Researcher: How does a nanobody grip a site where greasy helical side chains lie beside positive charge and a loop offering little but backbone? The target is a ribbon-helix-helix domain-containing protein from Elstera.

Target sequence: MPTHPDTRPPRRASPLLSDSTLRCQTVRIGTRRTSLRLEPEMWDALETITRLTGRSLPQVMTDIDLYRQQSSLTSAVRVVILKFFRAAALDSAAPPTHWLDSAIRPPRATPPERQRA

Starting nanobody: QVKLQESGGGLVQPGGSLRLSCASSVPSFGYYNMGWYRQAPGKQRELVAGINALGVPKYADSVKGRFTISRDDAKNTVFLQMNSLTTEDTAVYYCNARRWRKDKEYSYWGQGTQVTVSS

Folding the sequences together gives this model.
């Protein structure tokens, strides 16, 4: 048989059954490791963030985890990616580290309402 | 040693056009936010146009719609197309390259190219 009959279909049958387009990578956060599943585009975006800011991926992930509060890590990472590139478009002359810091840290729109002890 | 070399300046009539180029020897050019600044005699140096490492431009209000900044990362070059020039655009134009690493800013300037707009 010159070619295999299992030539992959052009498209996956269902997004529900397969998210083979997700890439799972182990990332370091502080002193621990965790698995993170993100689309390839999100991994590419994180690489761009580390390249432009000069911060390591563990440092970026540690900071996201610190400030994410009740969001899941995956959700917080996607939001930081969105905010970073939005800042690059809207505050385009600022340093990339400023884009990242503003994307990670909570906004200071109101005085911090102190947690009730 | 980092060098930025501007070219394309000169004398032009009002309403004319010039295209400035800035060739760069900075390593990893794609990491840099690039900019064009100008300084007229007796004035402070001012931003004319910037283009960040993601290719997003920013313009001073006085040049919007007339000037276009662009970059070619494969050639390590940033350009400023200047159209509809007026005498108020007469200045020395400087290329700037900035990047940040470990929260430290690295900034480099070219020596400038003269643009003179006169009848």
């Amino acid at each position: 048989m010159p070619t295999h009959p299992d030539t992959r279909p052009p498209r996956r049958a269902s997004p529900l059954l397969s998210d083979s387009t997700l890439r799972c990578q182990t990332v370091r956060i502080g002193t621990r490791r965790t698995s993170l599943r993100l689309e390839p585009e999100m991994w590419d975006a994180l690489e761009t963030i580390t390249r432009l800011t000069g911060r390591s991926l563990p440092q970026v992930m540690t900071d996201i985890d610190l400030y994410r509060q009740q969001s899941s890590l995956t959700s917080a990472v996607r939001v930081v990616i969105l905010k970073f590139f939005r800042a690059a478009a809207l505050d385009s002359a600022a340093p990339p580290t400023h884009w990242l810091d503003s994307a990670i840290r909570p906004p200071r729109a109101t005085p911090p309402e102190r947690q009730r002890a | 040693q980092v060098k930025l070399q501007e070219s394309g300046g000169g004398l032009v009539q009002p309403g004319g056009s010039l295209r400035l180029s800035c060739a760069s020897s900075v390593p990893s050019f794609g990491y840099y936010n690039m900019g064009w600044y100008r300084q007229a005699p007796g004035k402070q140096r001012e931003l004319v146009a910037g283009i960040n490492a993601l290719g997003v431009p920013k313009y001073a209000d006085s040049v919007k719609g007339r000037f276009t900044i662009s970059r070619d990362d494969a050639k390590n070059t940033v350009f400023l197309q200047m159209n509809s020039l007026t005498t108020e655009d007469t200045a020395v134009y400087y290329c700037n390259a900035r990047r940040w690493r470990k929260d430290k800013e690295y900034s480099y300037w070219g020596q400038g190219t003269q643009v003179t707009v006169s009848s």

Modeller: At the start, the binder's Tyr31 in CDR1 lies against target Arg51. From CDR2, Ala53 and Leu54 meet target Leu52, while Asn52 hydrogen-bonds to the backbone of Ala88 and Ser92. In CDR3, Trp100 covers target Pro95 and Pro96, and Asp103 pairs with Arg55. Numbering is sequential along each chain, with no antibody scheme. All structures and outcomes here are predictions, and experiments could disagree.

Researcher: Each trial mutates the binder and is compared with the incumbent, the best design so far. What does glycine 30 to arginine do in CDR1?

Modeller: It is predicted to be neutral, so the starting design stays. Gly30 only grazes target Leu52, and the arginine finds no lasting partner. Binder Tyr31 gains contact with Leu52 as Ala53 loses it.

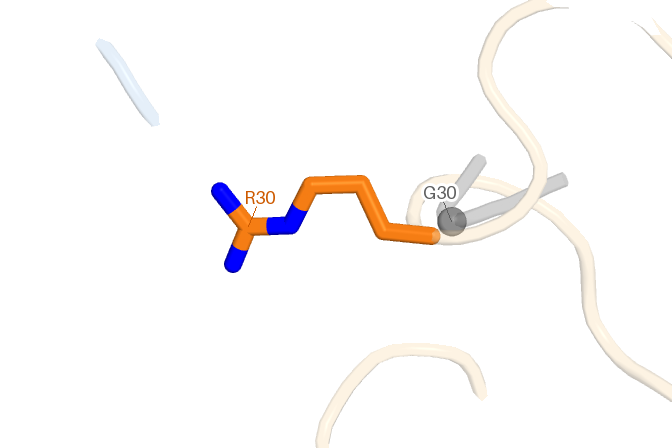
Glycine 30 to arginine, with no target residue near enough to draw; close-ups show old side chains in gray, new ones in orange and target residues in blue. Dashes in these pictures mark polar contacts in a single prediction; a bond that most other predictions lack is treated as absent in the text.

Researcher: And alanine 53 to isoleucine with proline 57 to aspartate, both in CDR2?

Modeller: The pair ranks far worse. Ala53 rests against target Leu52 and Pro57 brushes Ser92, but the variant cannot be placed reliably. Crowding or a loosened loop could be responsible, and neither mutation can be blamed separately.

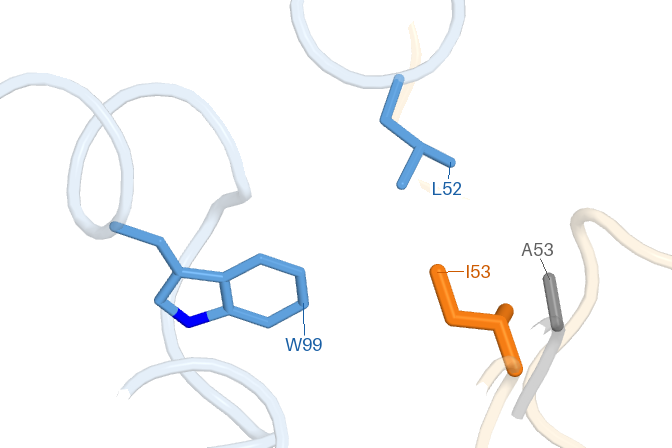
Alanine 53 to isoleucine, with target Leu52 and Trp99.

Researcher: What about glycine 30 to tryptophan?

Modeller: That is predicted to be deleterious. The ring reaches target Arg51, while binder Ala53 loses Leu52. That loss also occurs with the neutral arginine, so it is an incomplete explanation.

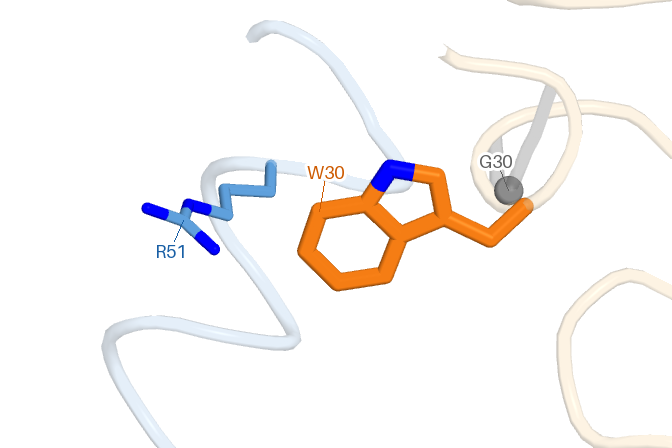
Glycine 30 to tryptophan, with target Arg51.

Researcher: Glycine 30 to glutamate?

Modeller: It ranks about the same, and the incumbent stays. Despite the target's arginines, the acid makes no persistent contact in place of glycine's faint one.

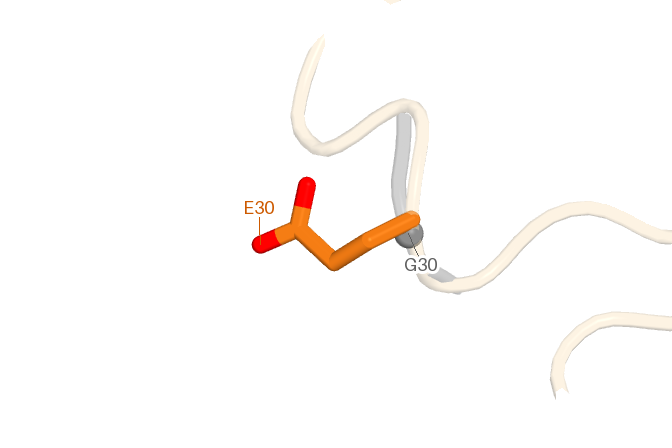
Glycine 30 to glutamate, with no target residue within drawing range.

Researcher: How does lysine 58 to arginine fare in CDR2?

Modeller: The variant is predicted to bind more weakly. Lysine skims target Ser92 and Ala93, whereas arginine keeps the charge and settles against Ala93. These contacts do not account for the decline.

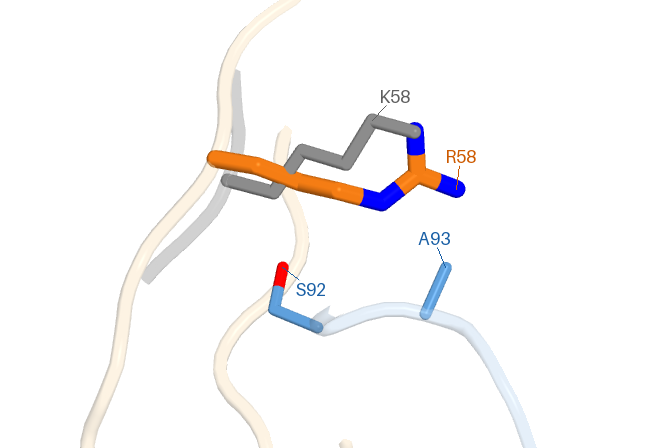
Lysine 58 to arginine, with target Ser92 and Ala93.

Researcher: And tryptophan 100 to phenylalanine?

Modeller: It ranks far worse. Tryptophan lies over target Pro95 and Pro96, and with phenylalanine no dependable arrangement emerges. Proline rings stack well on aromatic faces, and these may need the broader indole.

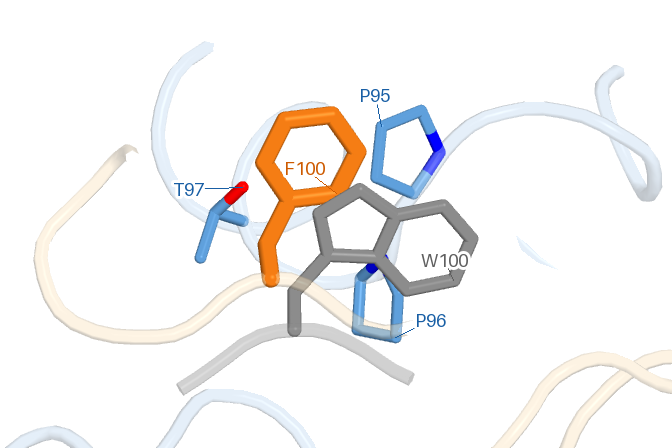
Tryptophan 100 to phenylalanine, with target Pro95, Pro96 and Thr97.

Researcher: What happens with glycine 30 to leucine?

Modeller: The predicted effect is deleterious. Leucine adds only a glancing touch on target Arg51 to that on Leu52. This position seems to tolerate charged side chains that stay clear of the target better than hydrophobic ones that approach it.

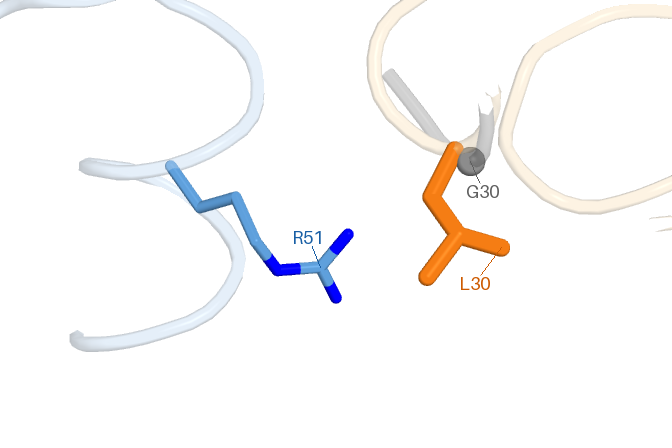
Glycine 30 to leucine, with target Arg51.

Researcher: Aspartate 103 to isoleucine?

Modeller: This ranks far worse, and the binder's placement becomes uncertain. Isoleucine cannot keep the salt bridge to target Arg55, but its branched, greasy shape could equally be the trouble in this CDR3 loop.

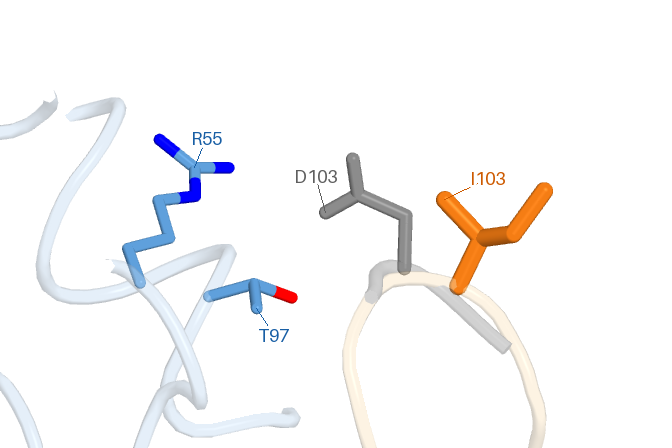
Aspartate 103 to isoleucine, with target Arg55 and Thr97.

Researcher: And leucine 54 to tyrosine?

Modeller: Binding is predicted to be much weaker. Leucine nestles against target Leu52 and Phe85, while the tyrosine variant has no trustworthy fit. A larger ring with a polar tip may be hard to accommodate there.

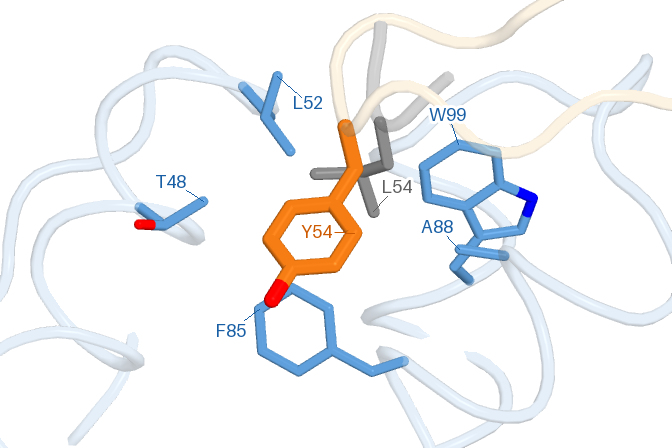
Leucine 54 to tyrosine, with target Thr48, Leu52, Phe85, Ala88 and Trp99.

Researcher: What of tyrosine 31 to arginine together with alanine 53 to tyrosine?

Modeller: Together they are predicted to be strongly deleterious. The original residues meet target Arg51 and Leu52 respectively, and the new contacts cannot be read with confidence. Charge repulsion at Arg51 and crowding at Leu52 are both plausible.

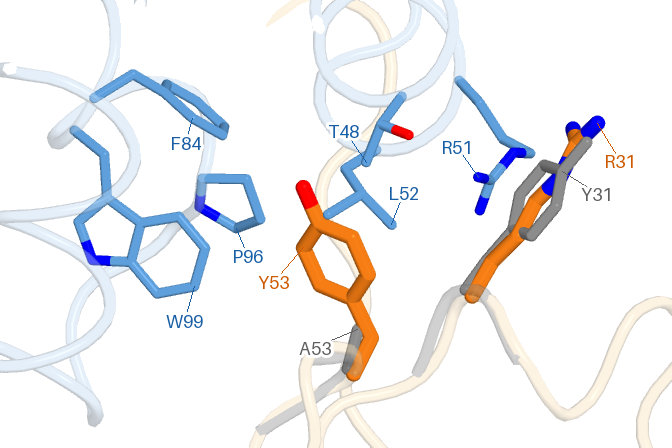
Tyrosine 31 to arginine and alanine 53 to tyrosine, laid onto the earlier design's pose near target Arg51 and Leu52.

Researcher: Tyrosine 31 to aspartate?

Modeller: It is predicted to bind more tightly and becomes the incumbent. Tyrosine simply leans on target Arg51. Aspartate keeps that contact, adds a salt bridge to it and also meets Leu52, so complementary charge is the likely benefit.

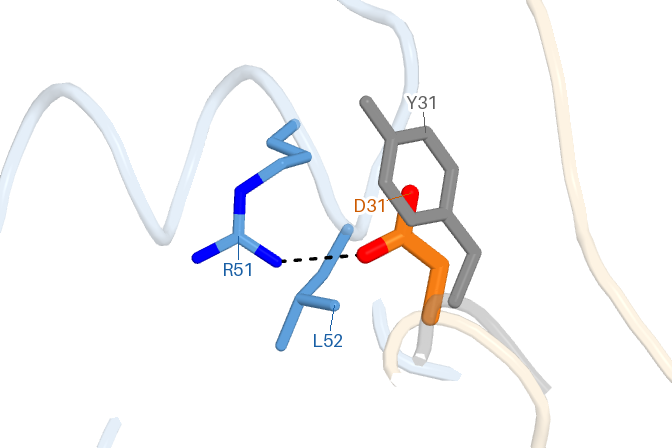
Tyrosine 31 to aspartate, with target Arg51 and Leu52.

Researcher: With Asp31 in place, what does leucine 54 to phenylalanine do?

Modeller: It ranks far worse. The ring keeps leucine's partners, target Leu52 and Phe85, and adds Thr48, Ala88 and Trp99. That looks like a well-filled hydrophobic pocket, so the contacts leave the result unexplained.

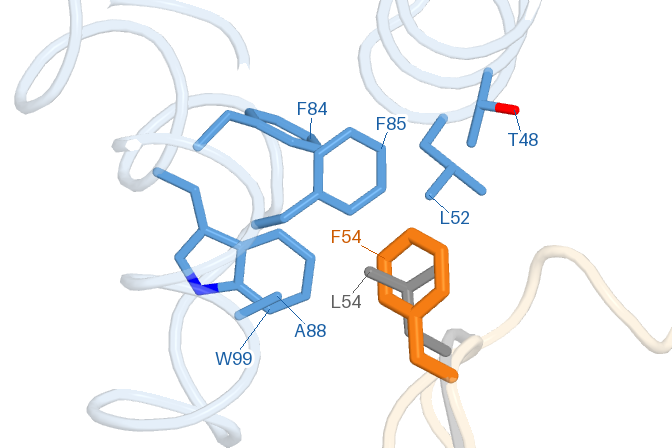
Leucine 54 to phenylalanine, with target Thr48, Leu52, Phe84, Phe85, Ala88 and Trp99.

Researcher: Tryptophan 100 to serine?

Modeller: Weaker binding is predicted. Firm contact with target Pro95 and Pro96 gives way to light touches on Leu52, Thr53, Pro95 and Thr97. Serine presumably covers too little, although size alone cannot explain why phenylalanine's drop is larger.

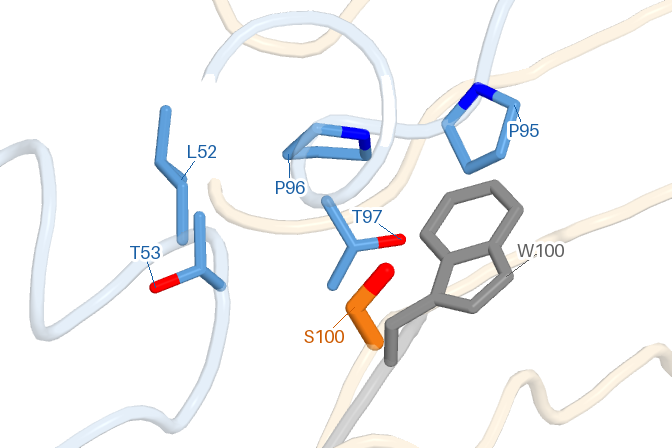
Tryptophan 100 to serine, with target Leu52, Thr53, Pro95, Pro96 and Thr97.

Researcher: And asparagine 33 to glutamine, in CDR1?

Modeller: This is predicted to be beneficial, and Gln33 joins Asp31 in the incumbent. Asparagine only brushes target Ser92, Ala94, Pro96 and Trp99, whereas glutamine hydrogen-bonds to the backbone of Ala93. The extra methylene probably brings the amide within reach.

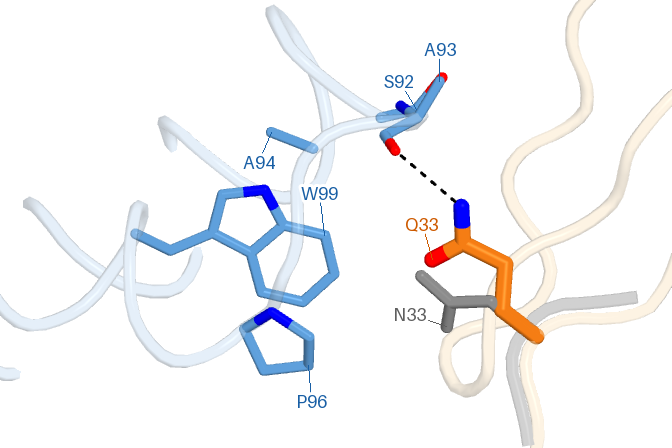
Asparagine 33 to glutamine, with target Ser92, Ala93, Ala94, Pro96 and Trp99.

Researcher: How about tryptophan 100 to leucine?

Modeller: That ranks far worse. Leucine holds target Pro95 but loses Pro96. Binder Gln33 gains a hydrogen bond to the Ser92 backbone and Lys102 meets target Gly54, without making up the deficit. Hydrophobicity alone apparently cannot replace the indole.

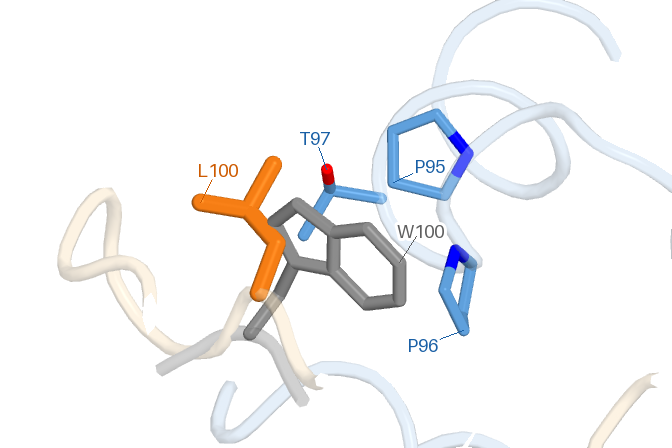
Tryptophan 100 to leucine, with target Pro95, Pro96 and Thr97.

Researcher: What does leucine 54 to tyrosine do now that Asp31 and Gln33 are present?

Modeller: It is again predicted to be strongly deleterious. Leucine's seat against target Leu52 and Phe85 is exchanged for an unresolved placement, so the CDR1 mutations do not rescue it.

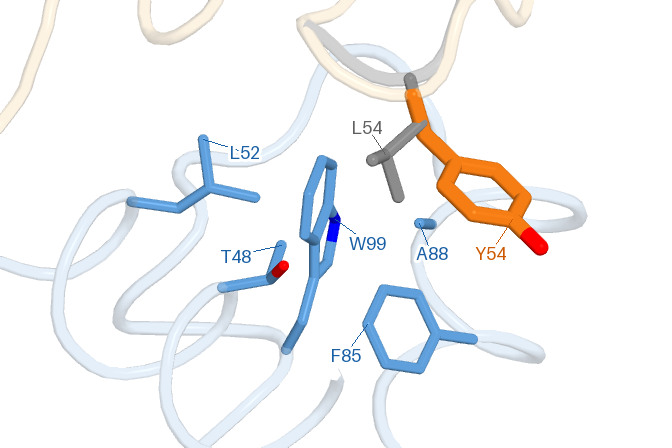
Leucine 54 to tyrosine in this background, with target Thr48, Leu52, Phe85, Ala88 and Trp99.

Researcher: Aspartate 31 to tryptophan?

Modeller: The variant ranks worse. Tryptophan still lies against target Arg51 but gives up the salt bridge and Leu52. Binder Ala53 also loses Leu52, though Arg98 gains a hydrogen bond to the target's Ala93 backbone. As with tyrosine, a ring seems to serve Arg51 less well than an acid.

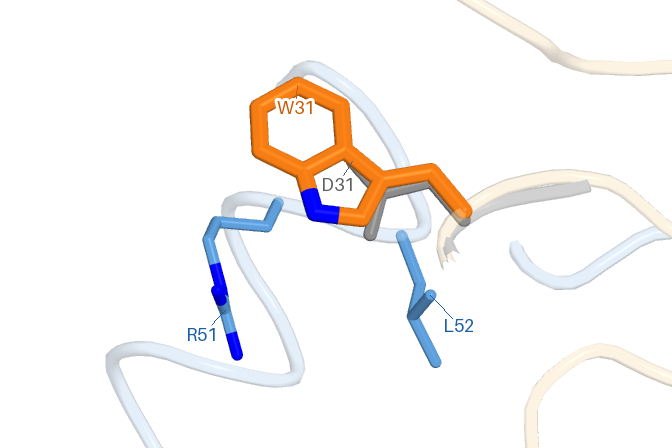
Aspartate 31 to tryptophan, with target Arg51 and Leu52.

Researcher: And leucine 54 to phenylalanine with aspartate 103 to glycine?

Modeller: The combination ranks better and becomes the incumbent. Phe54 again extends from target Leu52 and Phe85 to Thr48, Ala88 and Trp99. Gly103 trades the Arg55 salt bridge for a main-chain hydrogen bond with target Gly54. Binder Lys58 settles against target Ala93, Arg98 bonds to that residue's backbone, and Trp100 reaches Thr53.

Glycine's flexibility may let CDR3 settle in a way that accommodates the ring, which would also fit isoleucine's poor showing at 103. But Gly103 is never tested alone, and Gln33 is absent from the earlier phenylalanine trial, so the credit cannot be divided.

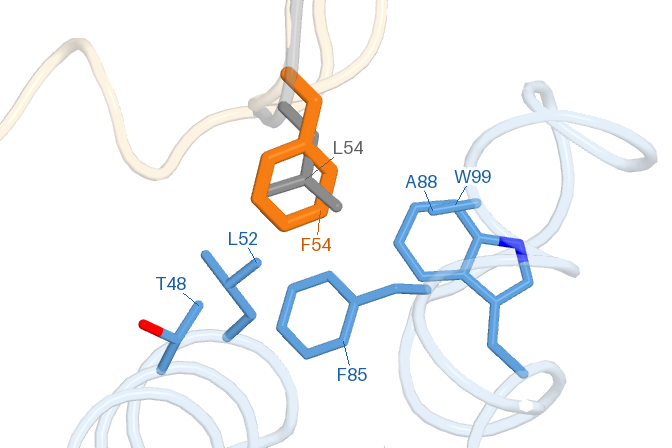
Leucine 54 to phenylalanine, with target Thr48, Leu52, Phe85, Ala88 and Trp99.

Researcher: Alanine 53 to proline?

Modeller: The prediction is neutral, so Ala53 stays. Proline rests against target Leu52 just as alanine does, suggesting that either compact side chain fits.

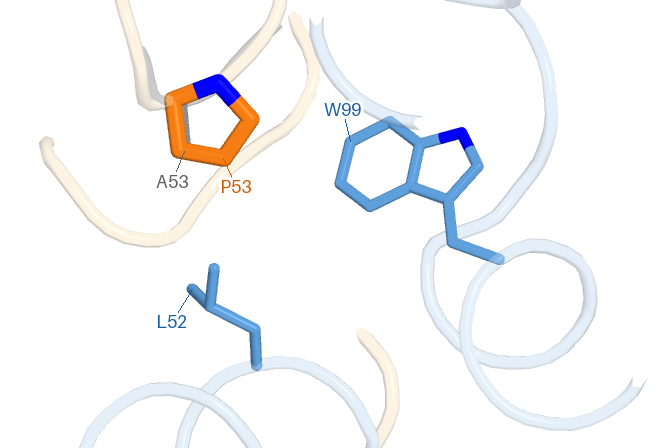
Alanine 53 to proline, with target Leu52 and Trp99.

Researcher: Which design comes out best overall?

Modeller: The one carrying Asp31, Gln33, Phe54 and Gly103. It ranks far better than the start, and its interface is predicted with confidence.

Its sequence is: QVKLQESGGGLVQPGGSLRLSCASSVPSFGDYQMGWYRQAPGKQRELVAGINAFGVPKYADSVKGRFTISRDDAKNTVFLQMNSLTTEDTAVYYCNARRWRKGKEYSYWGQGTQVTVSS

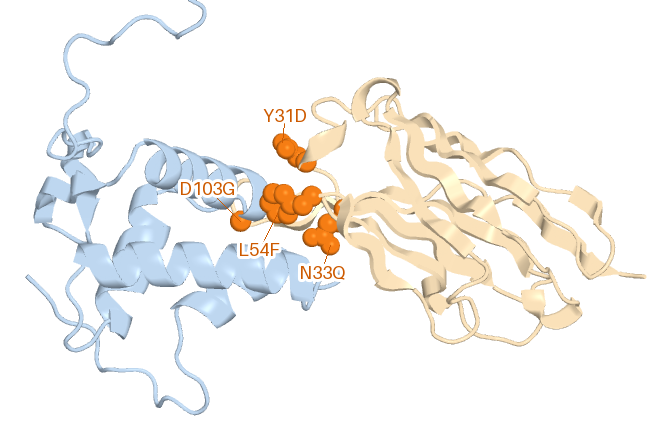
The final complex, with the target pale blue, the binder pale orange and side chains that differ from the start as orange spheres.

Researcher: What does this target want from a binder?

Modeller: The predictions favor an acid at binder position 31, facing target Arg51, and tryptophan at 100, spread over Thr53, Pro95, Pro96 and Thr97. Position 54 suits a nonpolar side chain against target Leu52 and Phe85, either leucine or, in the background with Gln33 and Gly103, phenylalanine. Its neighbor at 53 does well with alanine or proline.

They also favor hydrogen bonds to the target's backbone. In the final model Gln33 reaches Ala94, Asn52 reaches Ala88 and Ser92, and Arg98 reaches Ala93, while the main chain of Trp100, Lys102 and Gly103 engages target Gly54.

They disfavor hydrophobic bulk at 30, aromatics at 31, tyrosine at 54, arginine at 58, smaller replacements for Trp100 and isoleucine at 103. Large residues at 53 are suspect, though seen only alongside other mutations. As phenylalanine at 54 shows, the same contacts can accompany opposite outcomes, so a side chain has to be judged together with the rest of the binder.